Mutating a nanobody against KhpA

The nanobody described here covered a mostly helical surface of KhpA, a bacterial RNA-binding protein, where hydrophobic side chains lay among several arginines. Nothing was measured at the bench: both the structures and the effects of mutations were computed predictions.

Target sequence: MQDLVEFLFRSLVTRPDEVRVEARQEGDVTTYRVTVHPDDVGRVIGRQGRIANAVRSVVGAAAHRQGRRVHVLIGSQESSFNEDAGRSQ

Starting nanobody: EVQLVESGGGLVQPGRSLTLSCAASGFGSRLYIDGWYRQAPGKQRELVAAIGGPITYYADSVKGRFTISRDNAKNSIYLQMNSLRPEDTALYYCARLSFDDDGFVAVWGQGTQVTVSS

A model of the two together, with the target as the first chain:
Amino acid sequence: MQDLVEFLFRSLVTRPDEVRVEARQEGDVTTYRVTVHPDDVGRVIGRQGRIANAVRSVVGAAAHRQGRRVHVLIGSQESSFNEDAGRSQ
Amino acid sequence: EVQLVESGGGLVQPGRSLTLSCAASGFGSRLYIDGWYRQAPGKQRELVAAIGGPITYYADSVKGRFTISRDNAKNSIYLQMNSLRPEDTALYYCARLSFDDDGFVAVWGQGTQVTVSS
Repeated sequence: MQDLVEFLFRSLVTRPDEVRVEARQEGDVTTYRVTVHPDDVGRVIGRQGRIANAVRSVVGAAAHRQGRRVHVLIGSQESSFNEDAGRSQ
Repeated sequence: EVQLVESGGGLVQPGRSLTLSCAASGFGSRLYIDGWYRQAPGKQRELVAAIGGPITYYADSVKGRFTISRDNAKNSIYLQMNSLRPEDTALYYCARLSFDDDGFVAVWGQGTQVTVSS
């Protein structure tokens, strides 16, 4: 799952080497905290969060096949994580 | 609108190779990710390989055997499948995941059958 999350975000940004993914497992939920370069934050969130939500749908479908739930949080090292853009619904 | 057409499937013996092709046509968003998925009888569809710009992803079951590539001039996506095994038998689909300000669109091809047997 982490490799898929890294792939998706590295494919969407202009600075793939700045993408960091940290996983935390709590019960049946895995939270991926994804850090991107500050200049890429808008790119991966998209207008009204639509790109971030699409990514979450892809990750959620893959996680569901493994019987897991996932959260994806998006941020940068210069800003706090965006909980609304990062939440899986 | 993007349309995807797969080709290259067939019946092959274990250990042999096949190349799948996926021709994309039409105009879509500038931000997209292409992938190959497969579905064996009685199983769920699984992602096999994906490509987004220069970045690639492979499922653990195919790493070292399969290679995804994209030819932007021909608007085509390829899956080179080497060292084929019977468990690779499946209907293979290409898909394009397009992202733009208006949302997310997934487009699927019709699929091409790969059968690996003695």

Residues are numbered sequentially along each chain, without an antibody numbering scheme. Each step mutated the nanobody's binding loops (CDR1, CDR2 or CDR3) in the best design so far, called the reference, and was judged against it.

Step 1 changed A to N at position 50 and I to M at position 55, in CDR2. Both original residues rested on the target's F7, and I55 also met its R10. The variant was expected to be a weaker binder and was dropped. It had no reliable placement on KhpA. A polar asparagine may have suited the aromatic F7 poorly, though either mutation could have been responsible.

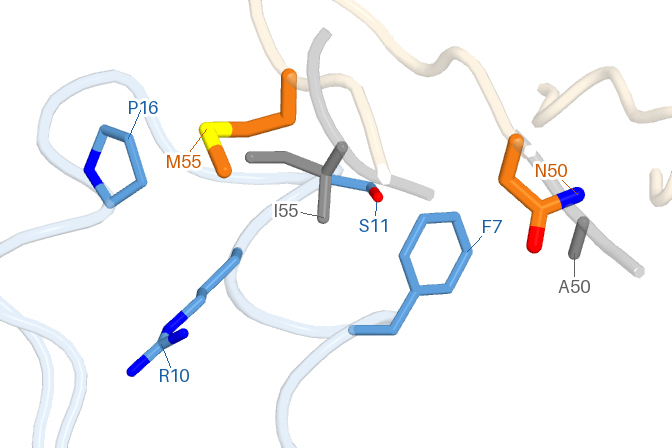
A to N at position 50 and I to M at 55 near target F7 and R10, with old side chains gray, new ones orange and target residues blue. Each close-up shows one of several predicted models, with close polar atoms joined by dashes; some don't hold up in repeat predictions, and the text doesn't count them.

Step 2 made two CDR3 mutations, D to E at position 101 and F to R at position 104. D101 had grazed target R47 and R50, while F104 lay against target A54. Predicted binding was about the same, so the reference stayed. E101 formed a backbone hydrogen bond with target R50, and R104 reached target A54 and V58. Losses elsewhere, between nanobody Q44 and target R65 and between nanobody D102 and target R50, may have offset this.

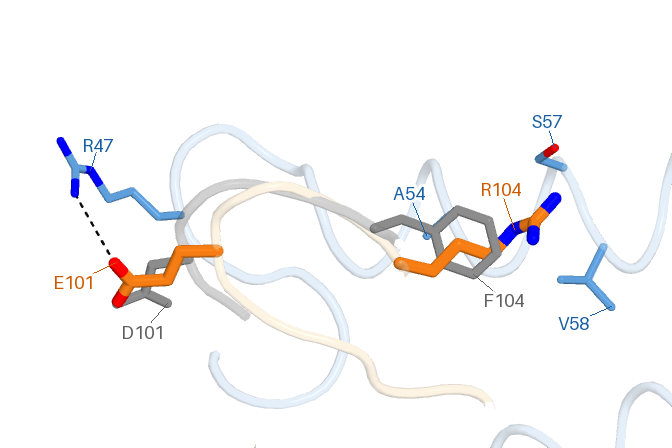
D to E at position 101 and F to R at 104, with target R47, A54 and V58.

Step 3 paired L to I at position 31, in CDR1, with F to R at position 99, in CDR3. Both old residues touched target L12, and F99 also covered target I51 and A54. A weaker binder was expected, and its position was uncertain. Putting a charge into that hydrophobic patch was a plausible cause, although it was not tested alone.

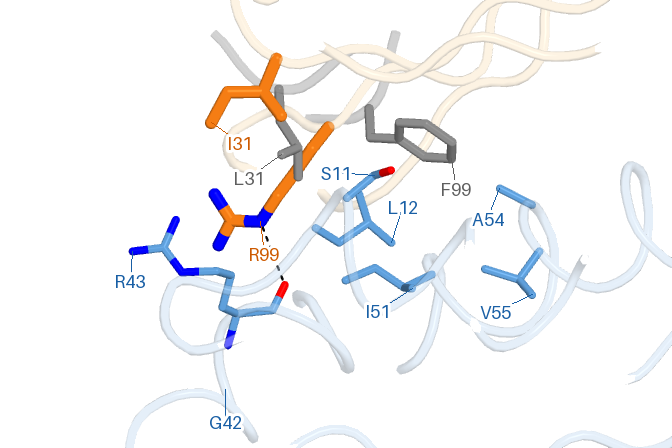
L to I at position 31 and F to R at 99, with target L12, I51 and A54.

In step 4, G to Y at position 52 replaced a CDR2 glycine that only brushed target F7 and S11. This design was expected to be a weaker binder. No dependable complex emerged, perhaps because the ring lacked room or the loop needed glycine's flexibility.

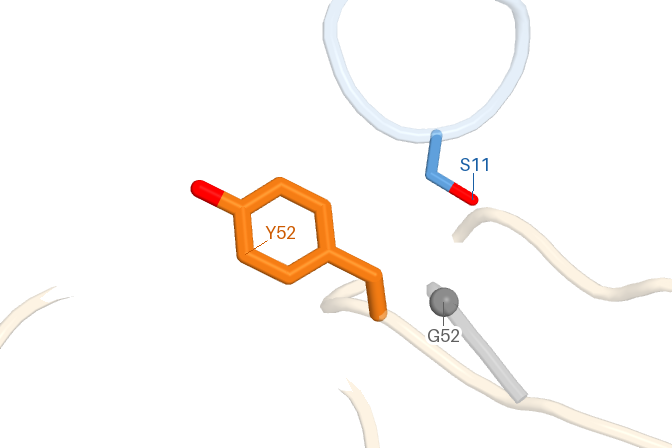
G to Y at position 52, beside target S11.

Step 5 tried D to F at position 101, where the aspartate had skimmed target R47 and R50. Expected binding was essentially unchanged, and the mutation was not kept. The ring settled against target G46 and R47, and the main chain hydrogen-bonded to that of R47. These added contacts brought no evident benefit.

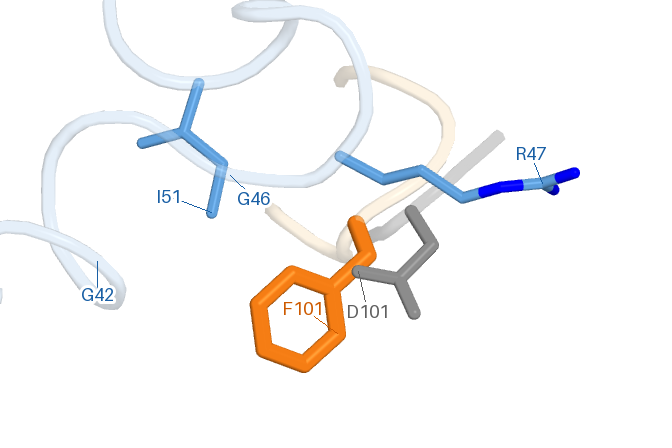
D to F at position 101, with target G46 and R47.

Step 6 changed I to H at position 55, whose isoleucine leaned on target F7 and R10. The result was expected to be a stronger binder and became the reference. H55 kept those contacts, reached target P16 and hydrogen-bonded to the backbone of R10, while nanobody G52 gained a backbone hydrogen bond to target S11. Histidine probably fitted because it offered both a flat packing surface and polar nitrogens.

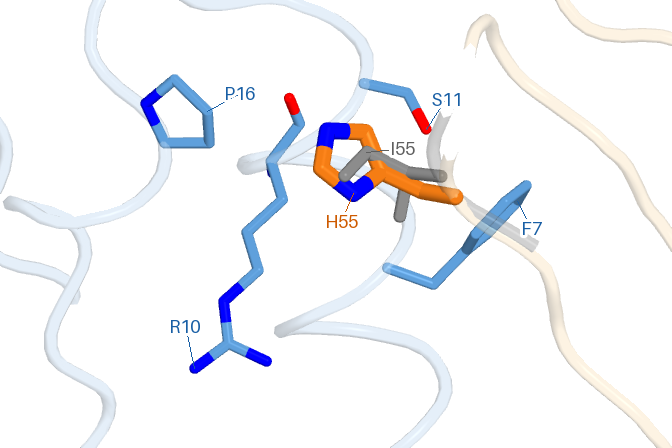
I to H at position 55, with target F7, R10, S11 and P16.

Step 7 combined G to D at position 103 with F to V at position 104. In the reference, G103 hardly met target R50, and F104 sat on target A54 and V58. A stronger binder was expected, and both mutations were carried forward. D103 formed a salt bridge with R50, and V104 nestled against target I51 and A54. Nanobody H55 added contact with target S11, while nanobody D101 eased off target R47. The charge pair offered a likely explanation, but the valine may also have contributed.

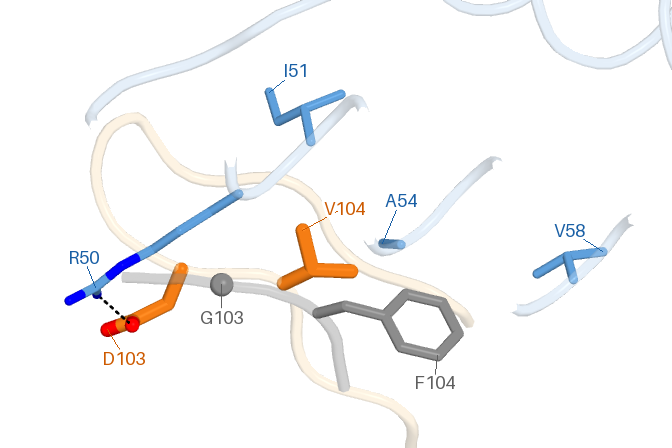
G to D at position 103 and F to V at 104, with target R50, I51 and A54.

Step 8 introduced I to W at position 33, a CDR1 site in contact with target F7 and S11. The variant was expected to be a much weaker binder. It could not be placed with confidence, suggesting that tryptophan was too bulky for the space isoleucine had filled.

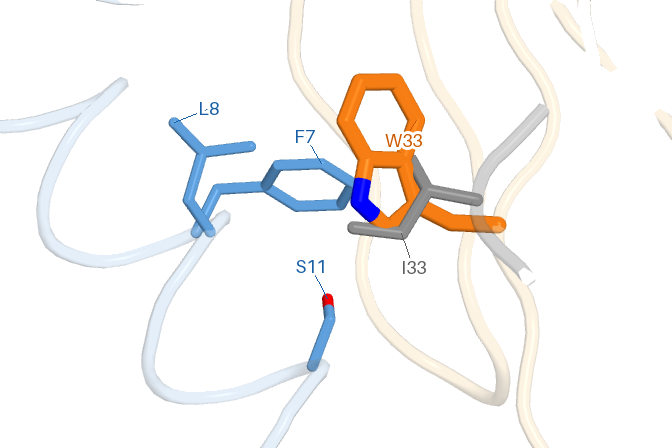
I to W at position 33, with target F7, L8 and S11.

Step 9 changed A to Y at position 50 and Y to H at position 57, both in CDR2. A50 had touched target F7, and Y57 had stretched across target D3, L4 and F7. The prediction was for a far weaker binder, with no trustworthy arrangement of the two proteins. Crowding at position 50, reduced packing at 57, or both could have been responsible.

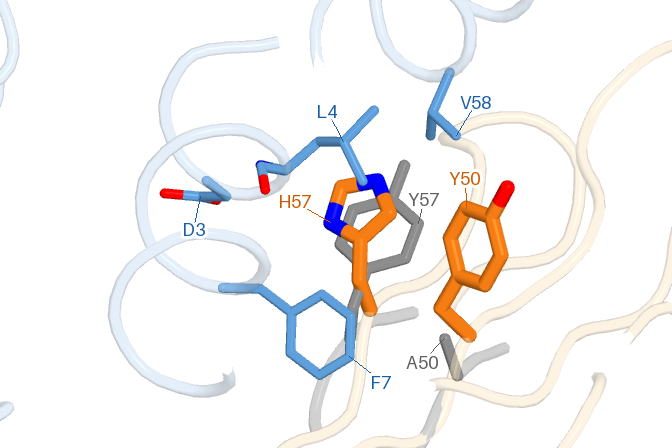
A to Y at position 50 and Y to H at 57, with target D3, L4 and F7.

Step 10 made a single mutation, Y to K at position 57, removing the ring that lay over target D3, L4 and F7. A much weaker binder was expected. Lysine could in principle have paired with D3, but no convincing complex appeared, so charge seemed a poor substitute for the ring's broad surface.

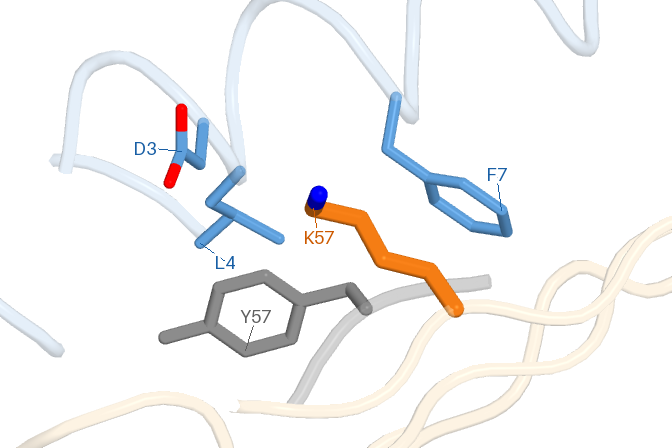
Y to K at position 57, with target D3, L4 and F7.

In step 11, Y to V at position 57 replaced the same tyrosine, on the same patch, with a small hydrophobic residue. This too was expected to be a far weaker binder, and its placement was unresolved. Hydrophobicity alone was apparently not enough without tyrosine's reach and shape.

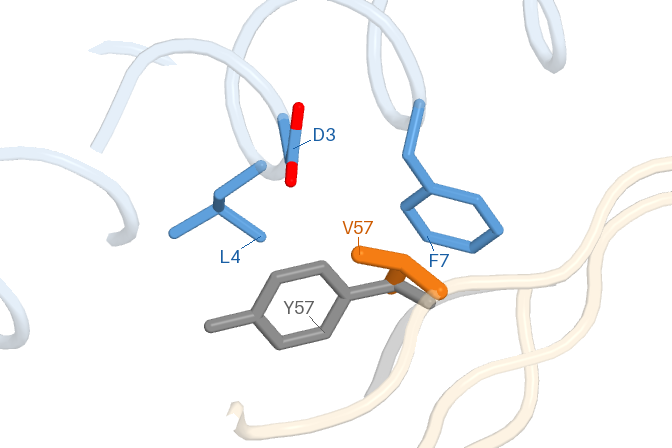
Y to V at position 57, with target D3, L4 and F7.

Step 12 brought I to W at position 51, in CDR2, and D to W at position 102, in CDR3. The nanobody's I51 scarcely reached target F7. Its D102 lay against target R47, forming a salt bridge, and had a backbone hydrogen bond to target R50. The pair was expected to give a weaker binder. W51 stayed marginal, while W102 touched target G42, G46 and R47 and exchanged the salt bridge for a main-chain hydrogen bond with R47. Nanobody H55 lost its bond to target R10 and its contact with S11 and P16, which may have outweighed the new packing.

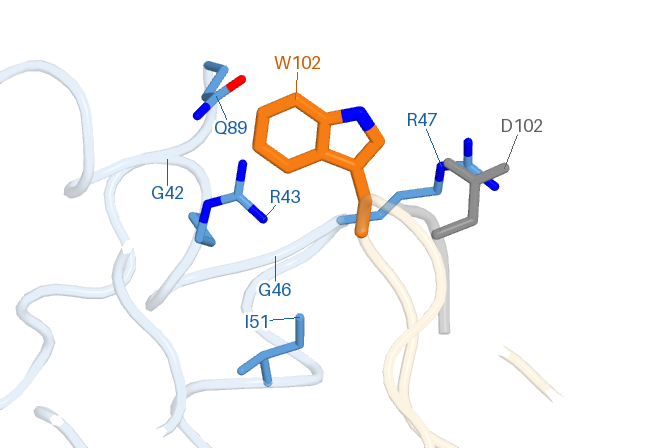
D to W at position 102 near target G42, G46 and R47, with the old binder overlaid on the new pose.

Step 13 changed F to Q at position 99 and D to T at position 102. F99 had covered target L12 and I51, and D102 had engaged target R47 and R50. The design was expected to be a much weaker binder. Q99 retained only I51 and T102 merely grazed R50, although nanobody L97 gained contact with target A54. Losing hydrophobic cover and a salt bridge together probably explained the decline.

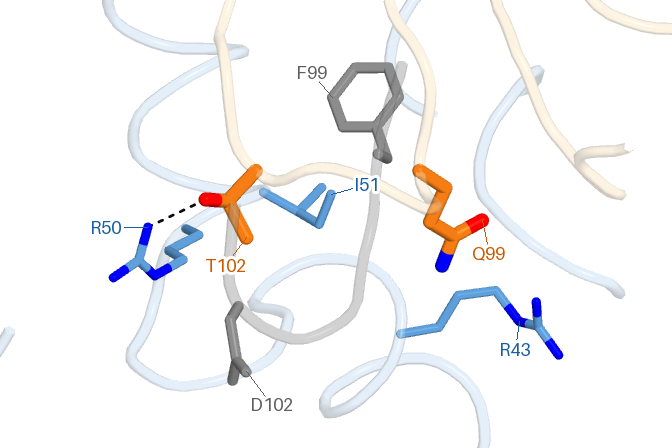
F to Q at position 99 and D to T at 102 near target R43, R50 and I51, with the old binder overlaid on the new pose.

Step 14 joined H to Y at position 55 with V to N at position 104. H55 had contacted target F7, R10, S11 and P16, and V104 had rested on target I51 and A54. A weaker binder was expected. Y55 lacked both the S11 contact and the hydrogen bond to R10, and N104 found no stable partner. Nanobody I33 picked up target L8, but the salt bridge from nanobody D103 to target R50 disappeared. Either mutation could have done the damage.

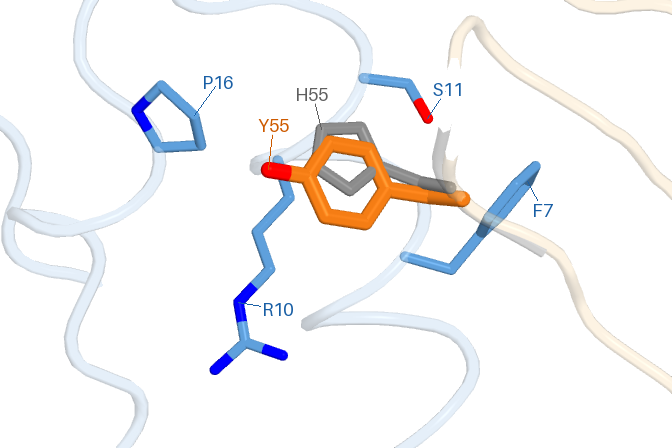
H to Y at position 55, with target F7, R10, S11 and P16.

Step 15 tried A to W at position 50, where alanine met target F7, alongside D to Y at position 101, where aspartate lightly brushed target R47. The variant was expected to be a far weaker binder and had no credible placement. Since position 101 had earlier tolerated an aromatic ring, crowding at position 50 seemed the likelier cause.

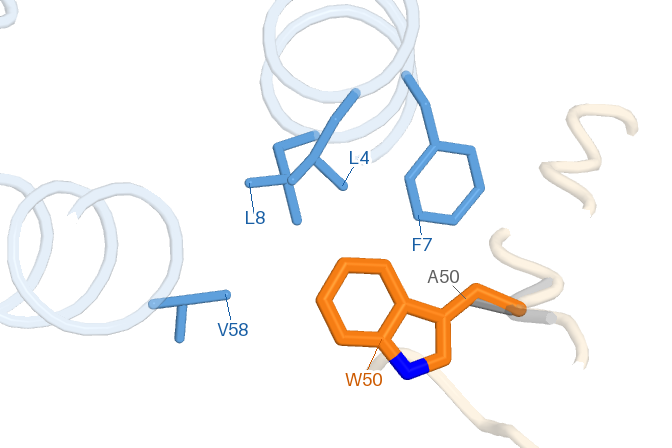
A to W at position 50, with target L4, F7, L8 and V58.

Step 16 changed I to Y at position 33 and Y to M at position 57. I33 had sat against target F7 and S11, and Y57 against target D3, L4 and F7. A much weaker binder was expected, with no clear binding geometry. Both sites had responded badly to single mutations, so both may have disturbed the fit around F7.

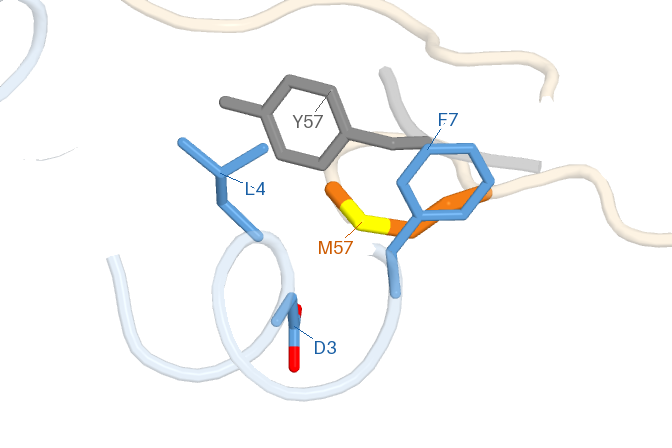
Y to M at position 57, with target D3, L4 and F7.

Step 17 combined L to M at position 97 with D to G at position 102, both in CDR3. L97 had only just reached target V58, while D102 had a salt bridge to target R47 and a backbone hydrogen bond to target R50. This design was expected to be a much stronger binder and became the reference. M97 pressed against V58, and G102 formed a main-chain hydrogen bond with R47. Nanobody D101 took over the R47 salt bridge, and nanobody I33 gained target L12. Methionine's reach and glycine's flexibility may have let the loop settle more closely, though their effects were not separated.

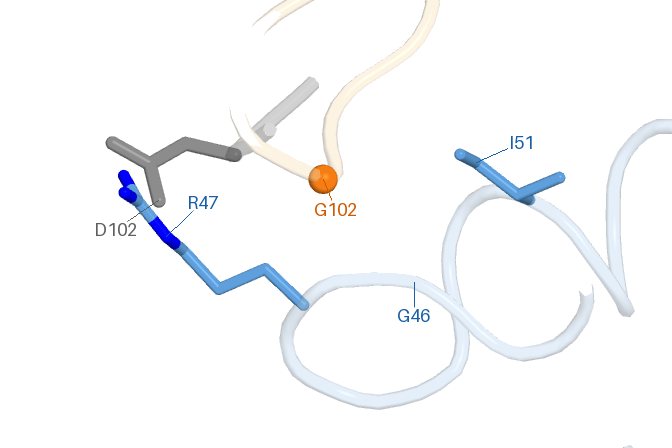
D to G at position 102 near target G46, R47 and I51, with the old binder overlaid on the new pose.

The design from step 17 was the best overall. It carried H55, M97, G102, D103 and V104, had a confidently modelled interface, and was expected to be a much stronger binder than the starting nanobody.

Final nanobody: EVQLVESGGGLVQPGRSLTLSCAASGFGSRLYIDGWYRQAPGKQRELVAAIGGPHTYYADSVKGRFTISRDNAKNSIYLQMNSLRPEDTALYYCARMSFDDGDVVAVWGQGTQVTVSS

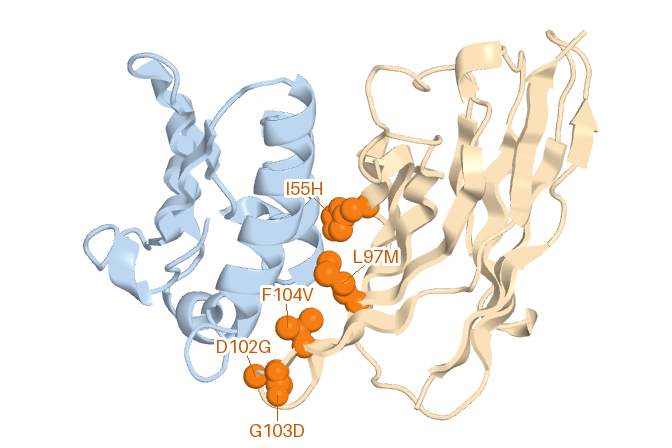
The whole final complex, with the target pale blue, the binder pale orange and side chains that differ from the start as orange spheres.

The predictions favored a close fit around the target's F7, supplied by the nanobody's branched I33, small A50 and G52, aromatic Y57 and hydrogen-bonding H55. Single mutations argued against large rings at positions 33 and 52 and against giving up the tyrosine at 57. The case for keeping position 50 small rested only on paired mutations. In the framework, which was never varied, nanobody Q44 and E46 met target R65, and nanobody K63 paired with target D3, despite the like charge of nanobody D60 nearby.

In CDR3, where the evidence came mostly from paired mutations, the predictions favored hydrophobic side chains at positions 97, 99 and 104 over the target's L12, I51, A54 and V58. The best design also set aspartates at 101 and 103 against the target's R47 and R50, with a glycine between them. The choices to avoid there appeared to be a polar or charged residue at 99, a short polar one at 104, and mutations that left either arginine without its acidic partner.